The starting design was a nanobody that had no well-defined modelled position on its target, a DUF5675 family protein from Roseomonas. All structures and outcomes here came from structure prediction, and none was tested experimentally. Residues are numbered sequentially along each chain, without an antibody numbering scheme.

Target sequence: MARKVVTYERGTTYISNIVAGSTPCYGLVGTLWIGGLAFDTLERFELDLKTKDYVHLPKGDYQRAVMYWHSGKKRVIHPWAGKAPSQKQENILIHAGTKPSHFEGCLGVGFLEKAGSAQELRYDKESLELIWEQAGGVPGKQEGWNASSPIVLFRVLNAFPDRTALRPHSG

Starting nanobody, the first baseline: EVQLVESGGGLVQTGDSLRLSCAASGSISNINYMAWFRQAPGKQRELVARVNSELTPFYADFAKVRFTISRDTAKQTVYLQMSSLRPEDTAVYYCAVFASRRLYWGQGTQVTVSS

In silico complex, binder last:
Amino acid sequence: MARKVVTYERGTTYISNIVAGSTPCYGLVGTLWIGGLAFDTLERFELDLKTKDYVHLPKGDYQRAVMYWHSGKKRVIHPWAGKAPSQKQENILIHAGTKPSHFEGCLGVGFLEKAGSAQELRYDKESLELIWEQAGGVPGKQEGWNASSPIVLFRVLNAFPDRTALRPHSG
Amino acid sequence: EVQLVESGGGLVQTGDSLRLSCAASGSISNINYMAWFRQAPGKQRELVARVNSELTPFYADFAKVRFTISRDTAKQTVYLQMSSLRPEDTAVYYCAVFASRRLYWGQGTQVTVSS
């Protein structure tokens, strides 16, 4: 059976939030597709050029990306499962979360909507379950990474953009 | 473009049953899932049940025993049969359709379960 493809394309806009007593957290807006379904994404990054940014997945194809139930993050996509070039790249997951501050170098998926004056992902957990099913996962099954875990081709269409070119997301 | 109209909500007593209906209309090609979500006051909208194009259902844990989702492909309508209703089931129930790379929502129907 042909492996399902999860396609990720980065946009050029970001959202932000502030946890009380902290500096702003930033999330790059993008799009993720599998089958006939499409979702919005957030990818954590540092906007301030004087602050070291997070490690991001390079543009390219990740032939053995795995979906499974992670003990702390629940349903995840793990693009560089196994032998990543660095531990930081290996630790990059797509997992549940609604705001940039929920991700420390990781990505979220859902549907970007206004919540009052702020913006956030909605239906993040449900989105991951639908992606899981499209990837061949048994609906609702909560097993950690094993030999039967769905493997997908995770395709990153573009590199992380030049931070100086990014603009706030207007909706 | 898909439009969704829910019906069948209302005020009932603990232990009663209700059947919710949602009719989809418009440019309806390639519907992957039809679903019911619910939202209680002050809470986030949560999945109740969904059914795919092959009529295979999936239920949230709280709904597995008491609720039944079904889909009439000819009418492009999804139903939620709710039984043994409890006050905790009080919420606005929303129909959702995942189609053509989009998530579509109905306006919701109120279900109120009195003790």

The first mutant, F98M/R101I, changed the nanobody's CDR3, where neither Phe98 nor Arg101 yet had a reliable target partner. It scored below the baseline and was dropped. The nanobody still had no settled position, so contacts could not explain the decline.

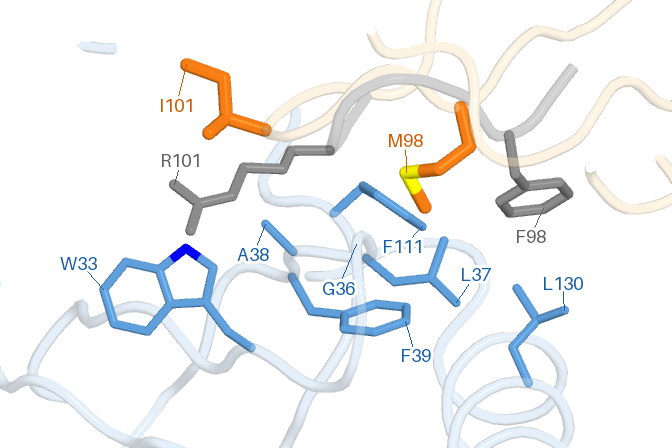
F98M/R101I is shown near target Leu37, Phe111 and Leu130, with old side chains gray, new ones orange and target residues blue. Throughout, dashed lines are the polar contacts of just the one model drawn; a bond that most other predictions lack is treated as absent in the text.

I31V/R102G shortened Ile31 in CDR1 and removed the side chain of Arg102 in CDR3, neither of which had defined contacts. Predicted affinity was far higher, and this became the baseline. The nanobody now sat with CDR1 and CDR3 against the target's Gly35–Ala38 stretch and a hydrophobic surface formed by Leu37, Phe111 and Leu130. Val31 made no consistent contact, while Gly102 grazed target Ala38 and Phe111. Removing a long, charged side chain may have let CDR3 approach, although the two mutations were not separated.

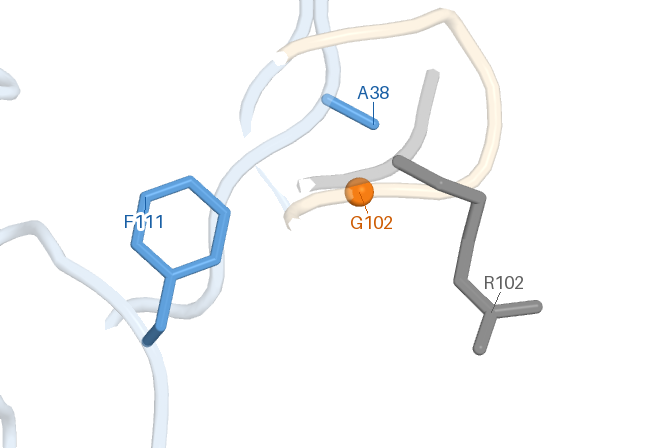
R102G is shown beside target Ala38 and Phe111.

N32D/L103V altered CDR1 Asn32, which hydrogen-bonded to the backbone of target Gly35 and Gly36 and rested on Leu37, and CDR3 Leu103, which lay against target Phe111 and Tyr123. The pair was predicted to destabilize the complex severely and was discarded. The nanobody could no longer be placed reliably. Aspartate lacks asparagine's side-chain hydrogen-bond donor, and valine has less reach toward the aromatic rings, so either could have been responsible.

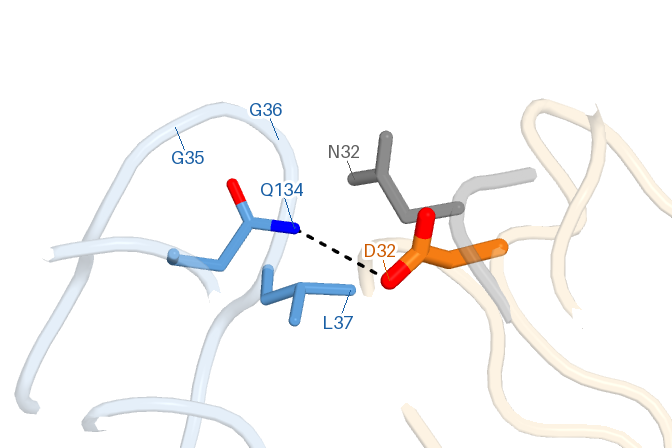
N32D is shown with target Gly35, Gly36, Leu37 and Gln134.

N32T/G102T put threonine in place of both Asn32, with its bonds to the target backbone, and Gly102, which brushed target Ala38 and Phe111. This mutant scored far below the baseline, which stayed in place. No clear binding mode remained. Threonine may have been too short to replace the amide at 32, or too bulky at 102.

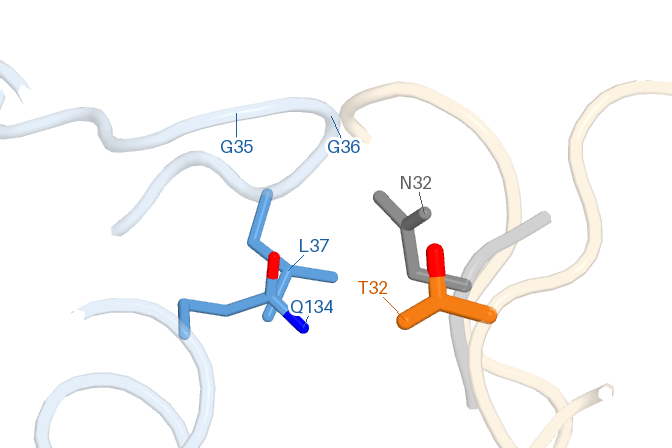
N32T is shown against target Gly35, Gly36, Leu37 and Gln134.

F58E/F98W changed two phenylalanines: Phe58 in CDR2 lay over target Pro139 and Gly140, and Phe98 nestled against target Phe111 and Leu130. The combination was expected to hurt binding badly and was not kept. Its position on the target became uncertain. Glutamate would be a poor cover for a proline ring, and tryptophan might not fit the space that Phe98 filled.

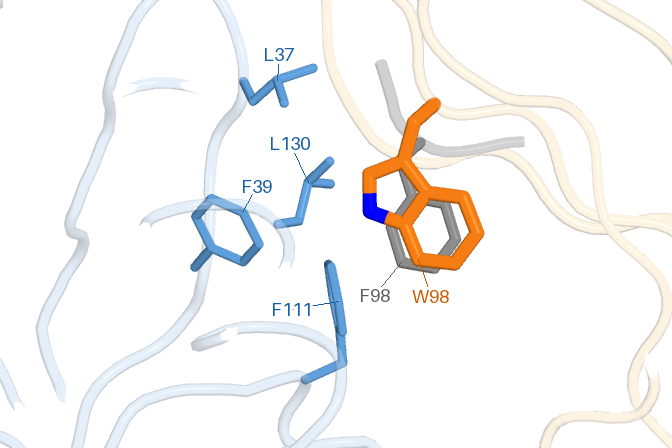
F98W is shown among target Leu37, Phe39, Phe111 and Leu130.

In S100P/L103H, both mutations fell in CDR3. The backbone of Ser100 hydrogen-bonded to that of target Gly36, and Leu103 contacted target Phe111 and Tyr123. Predicted affinity was much lower, so the baseline stood. The model found no dependable placement. Proline restricts the backbone and lacks an amide hydrogen, which could have disturbed the pairing, while histidine brought polarity to a hydrophobic contact.

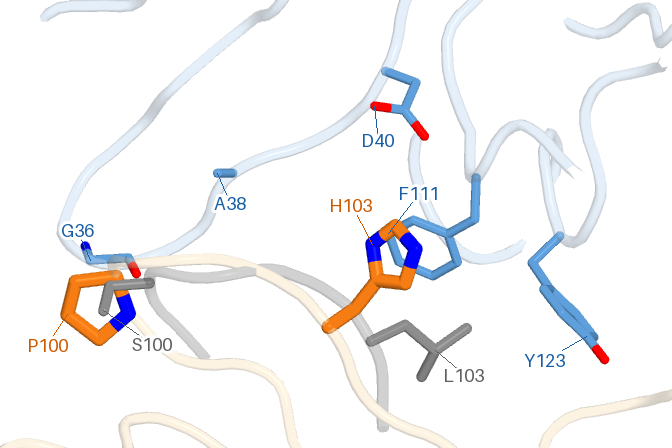
S100P/L103H is shown with target Gly36, Ala38, Phe111 and Tyr123.

Y33E/L103S replaced the same leucine along with CDR1 Tyr33, which leaned on target Leu37 and Leu130 and hydrogen-bonded to Glu133 and Gln134 in the target helix. The mutant scored well below the baseline and was set aside. It had no trustworthy docked position. Both mutations removed nonpolar surface, and a glutamate at 33 might also have been repelled by target Glu133.

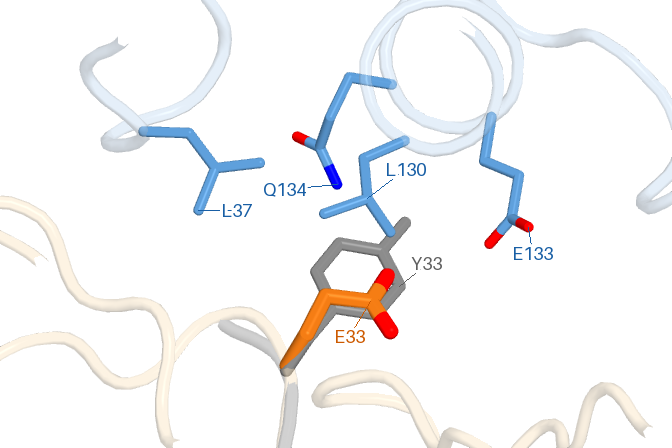
Y33E is laid onto the baseline pose near target Leu37, Leu130, Glu133 and Gln134.

N32Y/Y33R/F58G/F98K changed the nanobody's link to the target's Gly35–Gly36 backbone, along with the aromatic residues that touched target Leu37, Pro139, Phe111 and Leu130. A large destabilization of the complex was predicted, and none of the mutations was retained. The interface was no longer well defined. Putting positive charges against hydrophobic residues was plausibly costly, but no single mutation could be blamed.

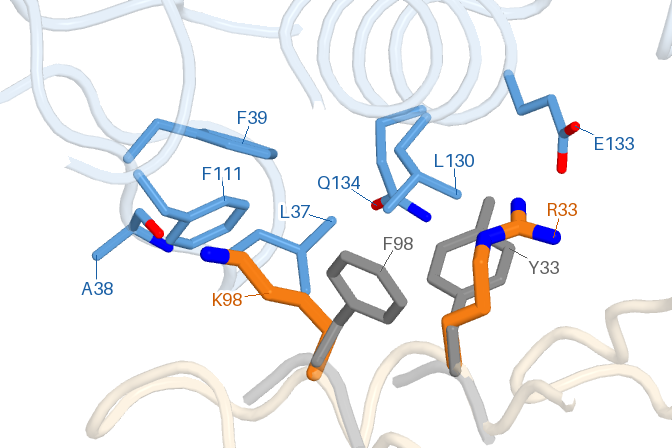
Y33R and F98K are laid onto the baseline pose among target Leu37, Phe111, Leu130 and Glu133.

N32A/F58V trimmed Asn32, bonded to target Gly35 and Gly36, and Phe58, which covered target Pro139 and Gly140. It scored far below the baseline and was rejected. The nanobody still docked, but Ala32 touched target Leu130 in place of the glycine loop, and Val58 reached only Pro139. Nanobody Tyr33 lost Leu37 and its bond to Gln134, and nanobody Arg50 lost Leu130. A new hydrogen bond from nanobody Asn52 to target Glu133, and contact between nanobody Thr56 and Pro139, apparently did not compensate.

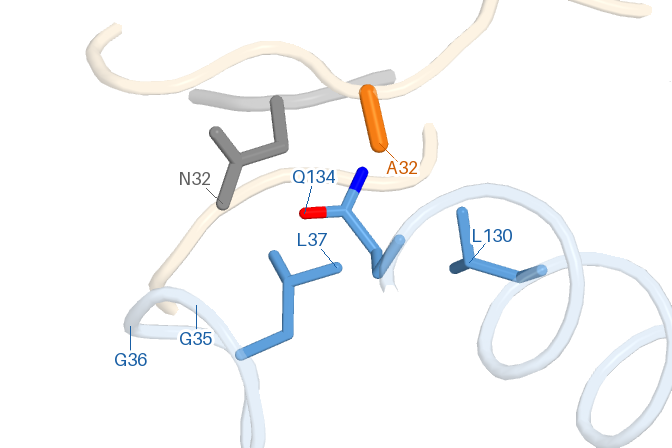
N32A is shown with target Gly35, Gly36, Leu37 and Leu130.

N32Y/S100R placed large side chains at Asn32 and Ser100, both of which hydrogen-bonded to the backbone of target Gly36. These mutations were expected to hurt binding greatly and were not carried forward. The modelled placement became unreliable. Tyrosine probably could not reproduce asparagine's short-range bonds, and the arginine's share of the loss was unknown.

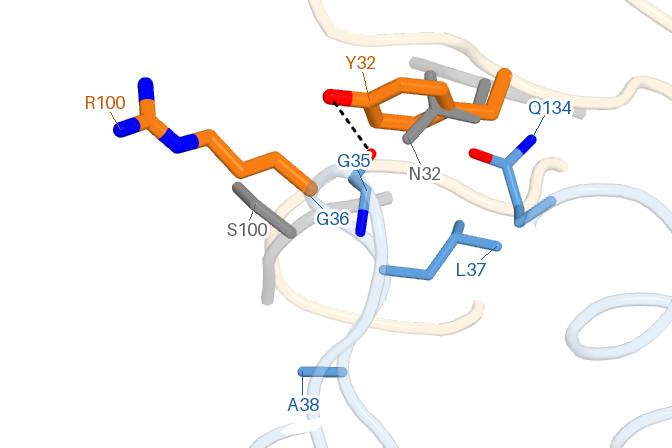
N32Y/S100R is shown along target Gly35, Gly36, Leu37 and Ala38.

L55G/T56S/S100H/R101K changed Leu55 and Thr56 in CDR2 and Arg101 in CDR3, none of which touched the target consistently, plus Ser100, paired with the target Gly36 backbone. Predicted affinity was higher, and the mutant became the baseline. His100 kept the backbone bond, and the other new residues made no lasting contact. Nanobody Ala99 gained a backbone hydrogen bond to target Ala38, while Asn32 lost its contact with Leu37. CDR3 may have lined up better along the target strand, though no one mutation could be credited.

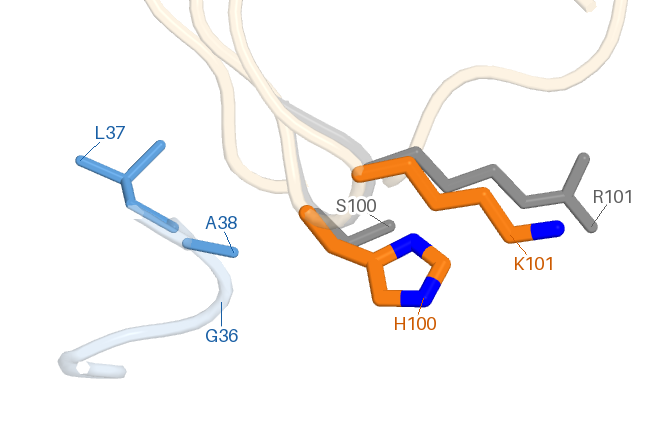
S100H and R101K are shown beside target Gly36, Leu37 and Ala38.

F98L/A99G reduced the size of Phe98, which met target Phe111 and Leu130, and of Ala99, whose backbone paired with target Ala38. The result scored far below the baseline and was abandoned. Leu98 contacted target Leu37, Phe39 and Phe111 but not Leu130, Gly99 kept the backbone bond, and nanobody Phe58 slipped off target Gly140. These modest shifts did not fully explain so large a drop. The missing ring or glycine's flexibility may have contributed.

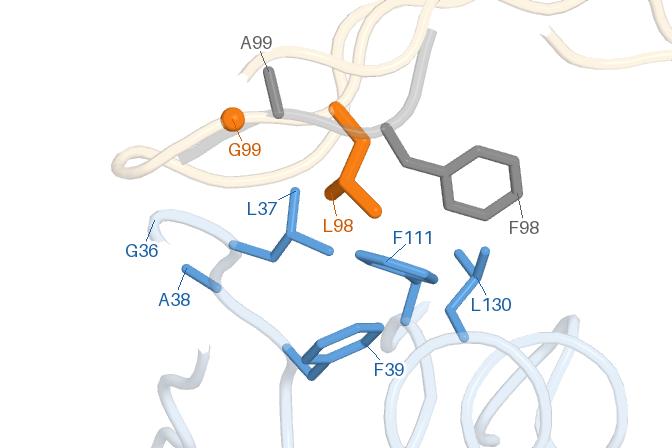
F98L/A99G is shown with target Leu37, Ala38, Phe39, Phe111 and Leu130.

G102Q/L103R put long polar side chains where Gly102 skimmed target Ala38 and Phe111 and where Leu103 pressed on target Phe111 and Tyr123. The complex was predicted to be strongly destabilized, leaving the baseline unchanged. No convincing arrangement of the two proteins emerged. Crowding at 102 and a charge on the aromatic patch were both plausible causes.

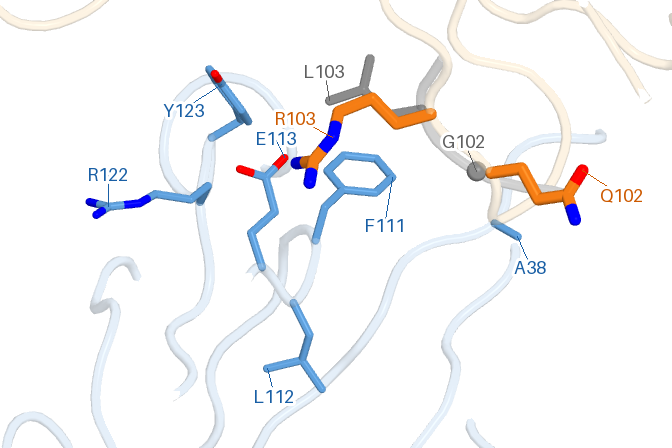
G102Q/L103R is laid onto the baseline pose near target Ala38, Phe111, Glu113 and Tyr123.

S29T/G102L enlarged CDR1 Ser29, in light contact with target Gly36, and Gly102, at the edge of target Ala38 and Phe111. Predicted affinity fell sharply, and the mutant was dropped. Again the nanobody lacked a settled position. Since the change at 29 was conservative, leucine was the likelier cause. Arginine, threonine, glutamine and leucine at 102 had all coincided with uncertain docking, suggesting a need for little bulk or for glycine's backbone freedom.

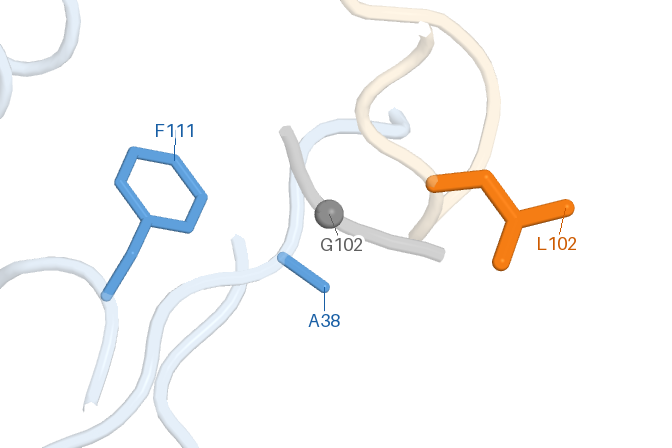
G102L is shown next to target Ala38 and Phe111.

N30S/H100D changed CDR1 Asn30, which had no persistent target contact, and His100, whose backbone bonded to target Gly36. It scored above the baseline and replaced it. Ser30 likewise had no regular partner, and Asp100 preserved the backbone bond, so the contacts at these positions did not account for the gain.

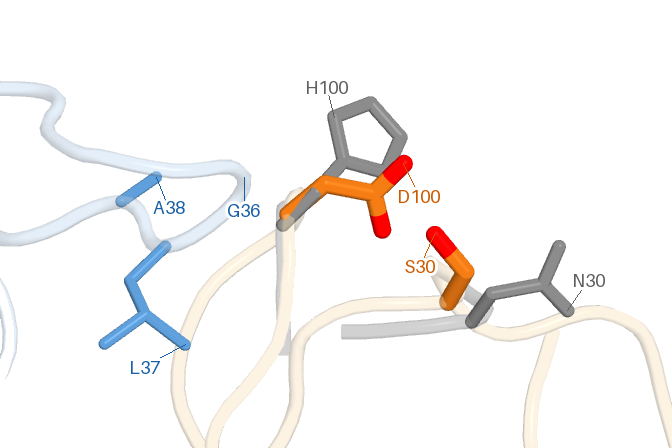
N30S/H100D is shown near target Gly36, Leu37 and Ala38.

That mutant was the best design overall. It carried N30S/I31V/L55G/T56S/S100D/R101K/R102G relative to the start, scored far above it, and had a confidently predicted interface.

Final nanobody: EVQLVESGGGLVQTGDSLRLSCAASGSISSVNYMAWFRQAPGKQRELVARVNSEGSPFYADFAKVRFTISRDTAKQTVYLQMSSLRPEDTAVYYCAVFADKGLYWGQGTQVTVSS

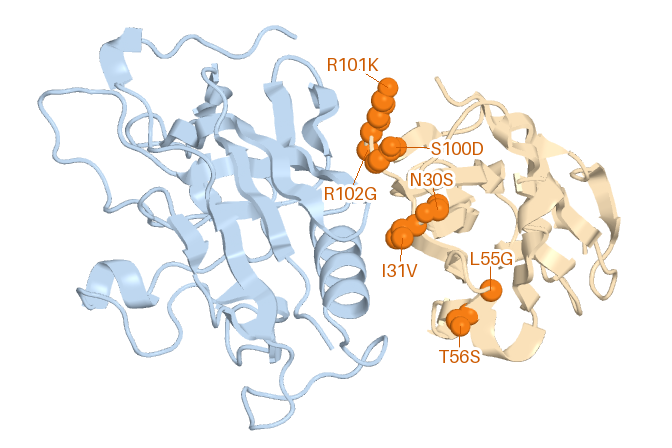
The whole final complex is shown with the target pale blue, the nanobody pale orange and the side chains that differ from the start as orange spheres.

Taken together, the predictions favored a binder that paired with the target's exposed backbone and covered the hydrophobic surface beside it. Nanobody Ala99 and Asp100 made backbone bonds to target Ala38 and Gly36, and serine and histidine also served at 100. In CDR1, Ser29 bonded to the Gly36 backbone and Val31 rested on Gly35. Asn32 was not among the final contacts, although every mutant that replaced it had scored far lower.

The favored side chains elsewhere were mostly aromatic or aliphatic. Nanobody Phe98 covered target Phe111 and Leu130, Leu103 met Phe111 and Tyr123, and Phe58 lay on Pro139 and Gly140. Framework Phe37 and Trp105 also contacted target Tyr123. The helix suited residues with both nonpolar and polar parts: nanobody Tyr33 touched Leu37 and Leu130 while bonding to Glu133 and Gln134, and nanobody Arg50 lay along Leu130 and formed a salt bridge with Glu133.

Because mutations always came in combination, the individual preferences remained inferences. The predictions favored keeping glycine at 102 and avoiding proline at 100, any departure from phenylalanine at 98, and smaller or charged replacements for Tyr33, Phe58 and Leu103.